Scientist: The target is a DUF1330 domain-containing protein from Actinomycetes: MAITLCVLLWAAEGEGETLGAYESDVLTLVPAHGGRVLQRVTNVAHTDDAAHGGVQPTEVQIIEMPDEDALAAYIADPARAGRLDVRERAVARTEILRVRPVD

The starting nanobody is: DVQLVESGGGLVQPGGSLRLSCAASGFTGDIDLLGWFRQAPGKEREFIGAINLSRGKIFYAISEKGRFTISRDNSKNTLYLQMNSLRPEDTAVYYCAKLVVTIDSKDKEKVYWGQGTLVTVSS

This is the structural model for those sequences.
Amino acid sequence: MAITLCVLLWAAEGEGETLGAYESDVLTLVPAHGGRVLQRVTNVAHTDDAAHGGVQPTEVQIIEMPDEDALAAYIADPARAGRLDVRERAVARTEILRVRPVD
Amino acid sequence: DVQLVESGGGLVQPGGSLRLSCAASGFTGDIDLLGWFRQAPGKEREFIGAINLSRGKIFYAISEKGRFTISRDNSKNTLYLQMNSLRPEDTAVYYCAKLVVTIDSKDKEKVYWGQGTLVTVSS
Repeated sequence: MAITLCVLLWAAEGEGETLGAYESDVLTLVPAHGGRVLQRVTNVAHTDDAAHGGVQPTEVQIIEMPDEDALAAYIADPARAGRLDVRERAVARTEILRVRPVD
Repeated sequence: DVQLVESGGGLVQPGGSLRLSCAASGFTGDIDLLGWFRQAPGKEREFIGAINLSRGKIFYAISEKGRFTISRDNSKNTLYLQMNSLRPEDTAVYYCAKLVVTIDSKDKEKVYWGQGTLVTVSS
């Protein structure tokens, strides 16, 4: 059934704006695959954490996809795959949790 | 760990054909994408196409004009790039890349690159 993911992203040193722009581009593909970006937030803490290779993530996203096939299709989307070099430059670390809403 | 070894590059005449191979080994995740990129001298790396290994679905870059075909050998974990009607502008280093997504683990989305294989299209 539906999959909810919590995605935590750490920007590479000096690449906070690049990470933000990259994610804005690729997240537009989520609805095309039947998904929703439920929440997208940036860490308001001082940028020292991001600049120092951060203990805390730079950005956190809650994404819902209708199933694993839709998730795989989003990940494999040619528009997303064509930006892998930008991702490699901007994103130092990614963590992904399978989550569910708390009532 | 993930290892990617490209082979099959070389010198070919315009109008010729060439088949590149990527032997992929090592760790697999919950979602695995294996694909081809190229980089011509002085240009940015260009996406060609990829396969979703768990689904078998093949995708090509929007700019792809139908001269290149991706296929795989399921028994050998090998991805192929068949290039036909080659032109001098196809001269580039061709790279295999693997995107591995592992849910509920550290470093959950990683890209691995091969060393590349040179294709030169010239008389």

How does it sit?

Colleague: All structures and binding outcomes here come from a model, not from measurement. Numbering is sequential along each chain, with no antibody scheme. Binder Ile31, Leu33, Phe37, Phe47, Phe59, Leu99 and Val101 cover a helical target surface running from Ala72 to Leu84. Binder Arg55 pairs with target Asp69, and binder Glu109 with target Arg80 and Arg87. CDR3 also reaches the target strand around Ile96.

Scientist: What do Asn52Leu and Lys106Pro do?

Colleague: Asn52 in CDR2 grazes target Ala72 and Ala76, while Lys106 in CDR3 has no steady partner. This candidate is predicted to bind better and becomes the parent sequence. Leu52 packs against both alanines, and Pro106 brushes target Glu95. Covering those methyl groups plausibly helps, though either mutation could contribute.

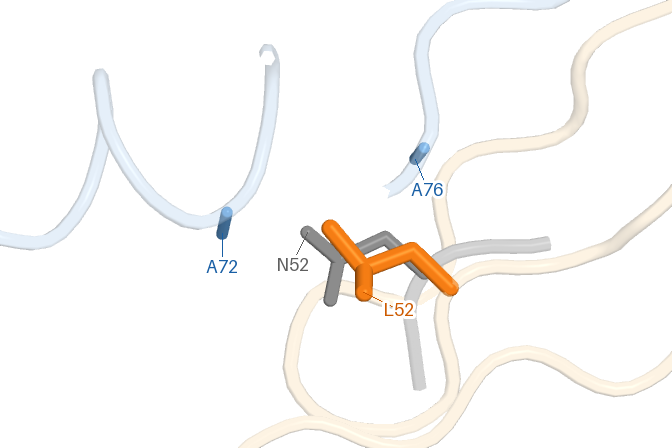
Asn52Leu beside target Ala72 and Ala76, with the old side chain gray, the new one orange and target residues blue. Here and below, any dashes link polar atoms that lie close in one sampled model; only those that persist from model to model count as bonds in the text.

Scientist: And Arg55Ile with Val111Pro?

Colleague: Arg55 in CDR2 forms a salt bridge with target Asp69, and Val111 in CDR3 touches target Leu84. The candidate ranks lower, with no reliable pose. Losing the bridge is one possible cause.

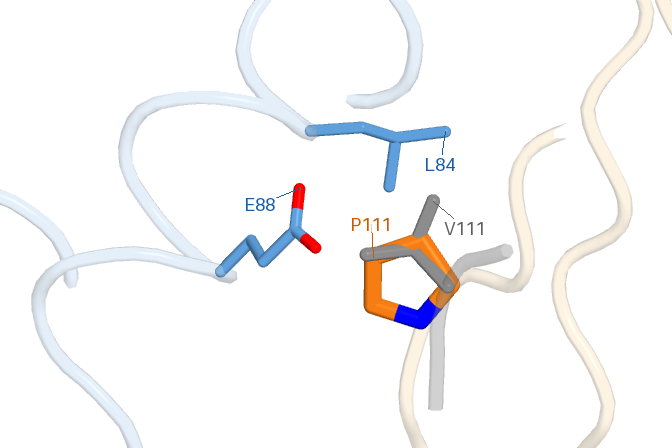
Val111Pro near target Leu84 and Glu88.

Scientist: Leu99Val and Glu109Leu?

Colleague: In CDR3, Leu99 rests on target Leu84, and Glu109 bridges target Arg80 and Arg87. Predicted binding is far worse, and the placement is uncertain. Leucine cannot balance the arginines, and valine may fall short of Leu84.

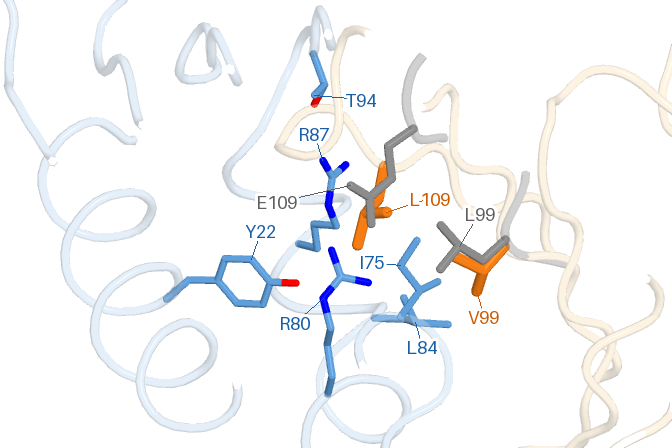
Leu99Val and Glu109Leu, overlaid on the parent pose, near target Arg80, Leu84 and Arg87.

Scientist: What about Leu33Phe with Asp104Ala?

Colleague: Leu33 in CDR1 meets target Ala76, and Asp104 in CDR3 skims target Ile96 through Arg98. The pair is computed to be strongly unfavorable. No dependable pose emerges, but phenylalanine may be too bulky against the helix.

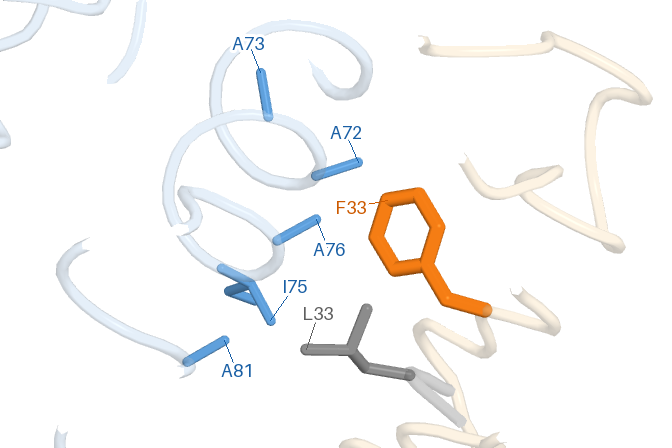
Leu33Phe near target Ile75 and Ala76.

Scientist: Glu109Arg and Val111Leu?

Colleague: Glu109 pairs with the target arginines, and Val111 contacts target Leu84. This candidate ranks far lower and lacks a trustworthy pose. A positive charge facing two arginines probably repels them.

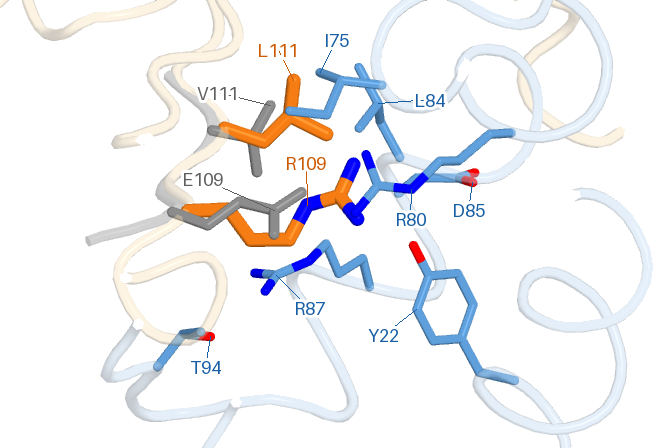
Glu109Arg and Val111Leu, overlaid on the parent pose, near target Arg80, Leu84 and Arg87.

Scientist: Suppose Val111Leu comes with Leu33Ile?

Colleague: The old side chains touch target Leu84 and Ala76, respectively. These mutations are predicted to weaken binding. Yet Ile33 adds target Ile75, Leu111 adds target Glu88, and binder Ile103 packs against target Arg98. The contacts don't explain the decline.

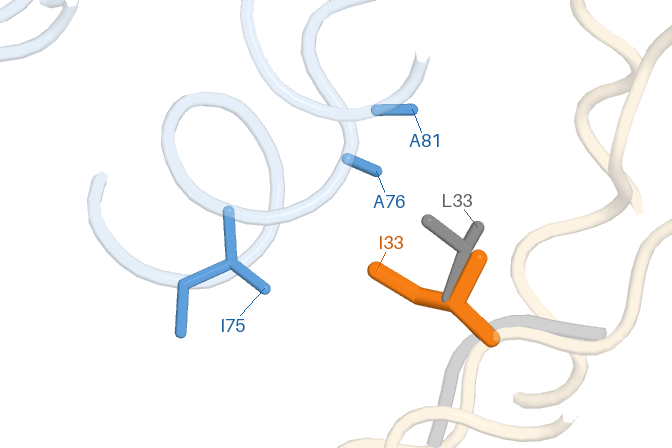
Leu33Ile beside target Ile75 and Ala76.

Scientist: Ile31Trp with Glu109Asp?

Colleague: Ile31 in CDR1 lies against target Leu71, Ala72 and Ile75, while Glu109 holds the target arginines. By the model, this candidate is much less likely to bind, and its position is unresolved. Tryptophan may crowd the helix, and aspartate keeps the charge but may lack the reach.

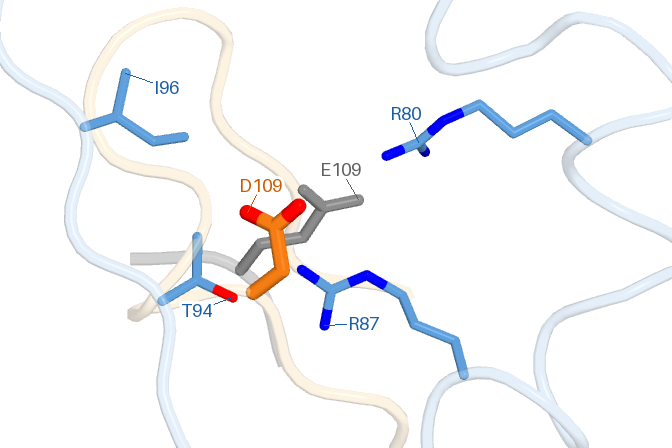
Glu109Asp, overlaid on the parent pose, near target Arg80 and Arg87.

Scientist: How do Leu99His and Val101Asp fare?

Colleague: These CDR3 positions cover target Leu84 and Ile75, respectively. The candidate ranks far lower, without a clear pose. Polar groups probably suit this greasy patch poorly, since burying them costs their contact with water.

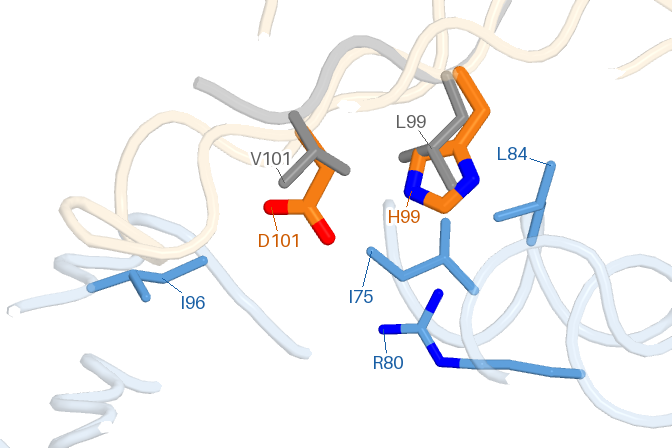
Leu99His and Val101Asp, overlaid on the parent pose, near target Ile75 and Leu84.

Scientist: Leu99Arg and Glu109Tyr?

Colleague: Leu99 touches target Leu84, and Glu109 engages target Arg80 and Arg87. The change is computed to be highly unfavorable. The geometry is uncertain, but adding a positive charge while removing a negative one likely works against those arginines.

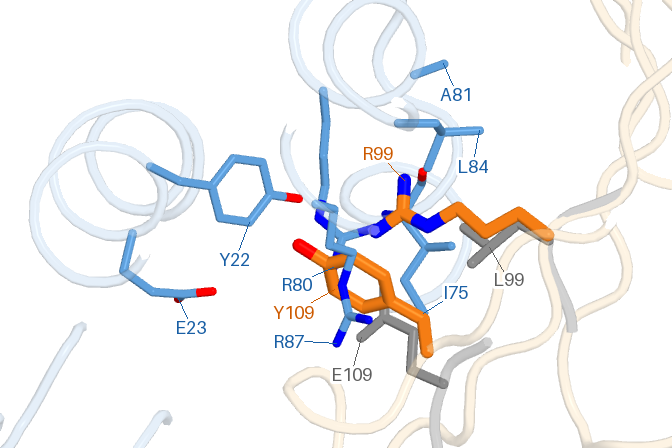
Leu99Arg and Glu109Tyr, overlaid on the parent pose, near target Arg80, Leu84 and Arg87.

Scientist: And Val101Met with Asp104Tyr?

Colleague: Val101 sits on target Ile75, and Asp104 lightly touches the target strand. The candidate is predicted to bind worse and cannot be placed reliably. Either larger side chain might be hard to accommodate.

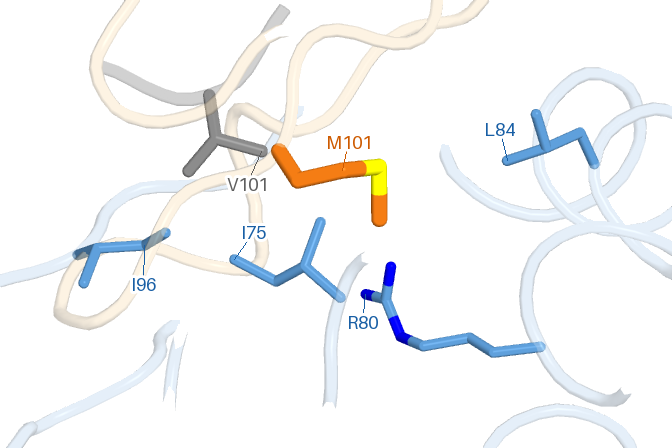
Val101Met, overlaid on the parent pose, near target Ile75 and Arg80.

Scientist: Ile103Phe with Val111Pro?

Colleague: Ile103 in CDR3 grazes target Leu71, Ile96 and Arg98, and Val111 meets target Leu84. The ranking is about level, so the parent sequence stays. Phe103 packs against target Leu5, Leu71 and Ile96, and Pro111 against target Leu84 and Glu88. Contacts lost by binder Leu52, Leu99 and Trp113 may offset the gains. Proline's tolerance here points toward Arg55Ile as the earlier liability.

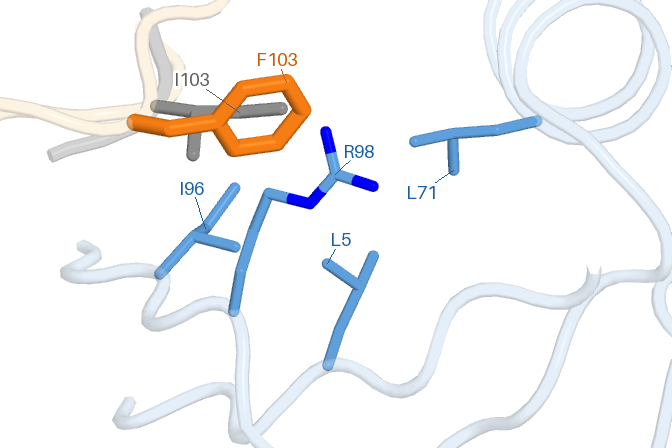
Ile103Phe among target Leu5, Leu71 and Ile96.

Scientist: What of Arg55Glu and Val101Gln?

Colleague: Arg55 pairs with target Asp69, and Val101 covers target Ile75. Together the mutations are predicted to weaken binding sharply, leaving no convincing pose. Glutamate probably repels Asp69, while glutamine brings a polar amide to a nonpolar contact.

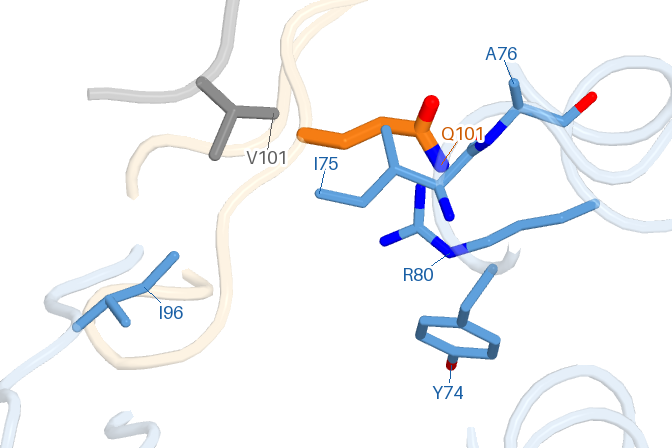
Val101Gln, overlaid on the parent pose, near target Ile75 and Arg80.

Scientist: Leu33Gln and Asp107Asn?

Colleague: Leu33 contacts target Ala76, and Asp107 in CDR3 skims target Arg93 through Glu95. This candidate ranks lower, its placement in doubt. Glutamine may cover the alanine less well than leucine does.

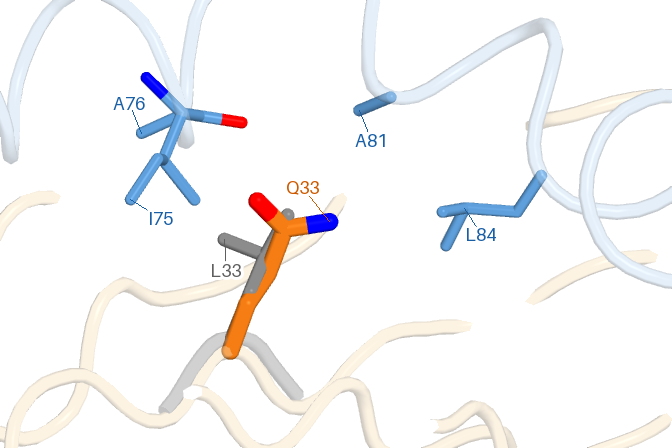
Leu33Gln near target Ile75 and Ala76.

Scientist: Arg55Tyr with Asp104Val?

Colleague: Arg55 bridges to target Asp69, and Asp104 brushes the target strand. The model makes binding much less likely and offers no firm pose. The missing salt bridge is again a suspect, though never tested alone.

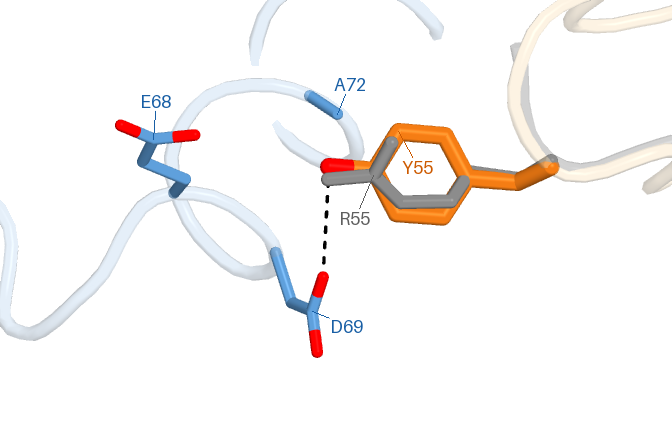
Arg55Tyr near target Glu68, Asp69 and Ala72.

Scientist: How about Leu52Trp and Lys108Glu?

Colleague: Leu52 covers target Ala72 and Ala76, and Lys108 in CDR3 shares a backbone hydrogen bond with target Thr94. Predicted binding is essentially unchanged, and neither mutation is kept. Trp52 meets target Glu68, Asp69 and Ala72. Glu108 retains the bond and packs along target Thr94 through Ile96. Elsewhere, gains and losses may cancel: binder Arg55 gains a bridge to target Glu68, for example, while binder Ile31 loses target Ile75.

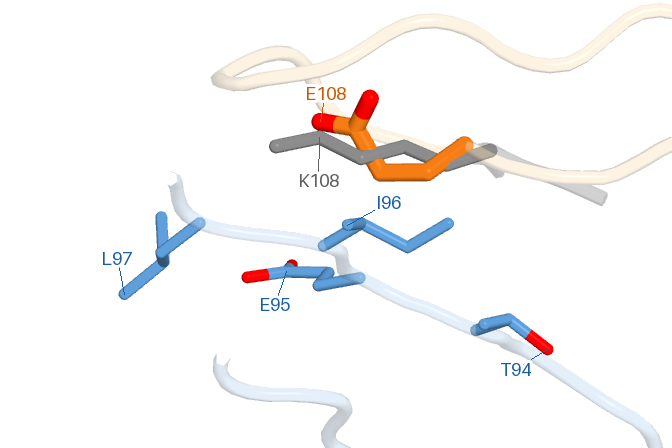
Lys108Glu alongside target Thr94, Glu95 and Ile96.

Scientist: Asp107Phe and Lys108Ala?

Colleague: Asp107 only grazes target Arg93 through Glu95, and Lys108 has that backbone bond. This candidate is predicted to bind far better and becomes the parent sequence. Phe107 packs against target Arg93, whose backbone now hydrogen-bonds with binder Pro106. Ala108 keeps its bond and lies along target Thr94 through Ile96. An aromatic ring suits arginine's flat charged group, which may explain the gain, although neither mutation is isolated.

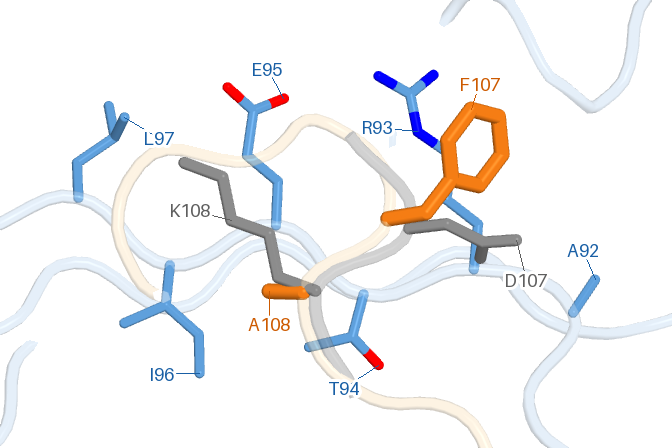
Asp107Phe and Lys108Ala alongside target Arg93 through Ile96.

Scientist: And Asp104Gly with Pro106Glu?

Colleague: In this parent sequence, Asp104 bonds backbone to backbone with target Ile96, and Pro106 bonds to the backbone of target Arg93. The pair is computed to be favorable and is carried forward. Both bonds persist, and Glu106 adds packing and a salt bridge with Arg93. That charge pairing plausibly helps, while the bond at binder position 104 needs no side chain.

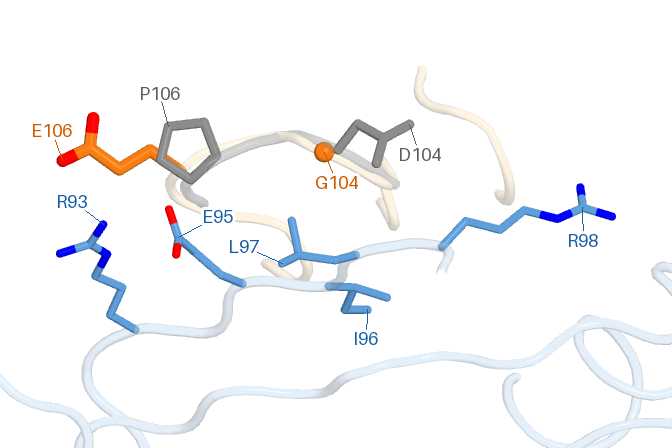
Asp104Gly and Pro106Glu near target Arg93 and Ile96.

Scientist: Which design is best overall?

Colleague: The one carrying Asn52Leu, Asp104Gly, Lys106Glu, Asp107Phe and Lys108Ala. It ranks far higher than the start, with a confidently predicted interface: DVQLVESGGGLVQPGGSLRLSCAASGFTGDIDLLGWFRQAPGKEREFIGAILLSRGKIFYAISEKGRFTISRDNSKNTLYLQMNSLRPEDTAVYYCAKLVVTIGSEFAEKVYWGQGTLVTVSS

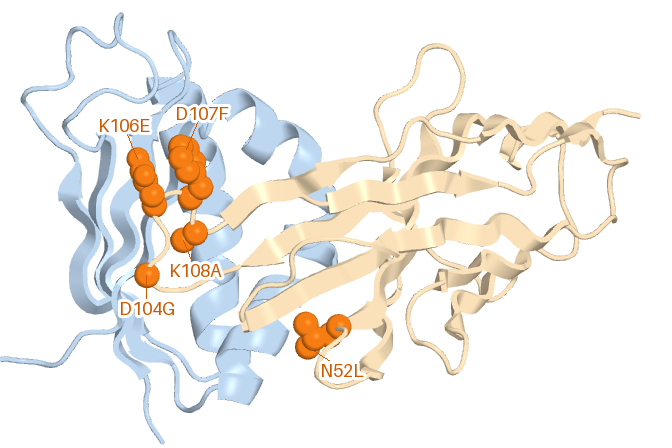
The final complex, with the target pale blue, the binder pale orange and side chains that differ from the start as orange spheres.

Scientist: So what does this target want from a binder?

Colleague: The predictions favor moderately sized nonpolar side chains at binder positions 31, 33, 52, 99 and 101, covering target Ala72, Ile75, Ala76 and Leu84 alongside the binder's phenylalanines. They also favor matched charges: binder Arg55 facing target Asp69, and binder Glu109 facing target Arg80 and Arg87. Along the strand, the best design has small residues at binder positions 104 and 108, backbone-bonded to target Ile96 and Thr94, with binder Glu106 and Phe107 against target Arg93.

They disfavor removing or reversing the charges at binder positions 55 and 109, and placing polar or bulky groups in the nonpolar core of the interface. Because the mutations come in pairs, each preference at a single position remains an inference.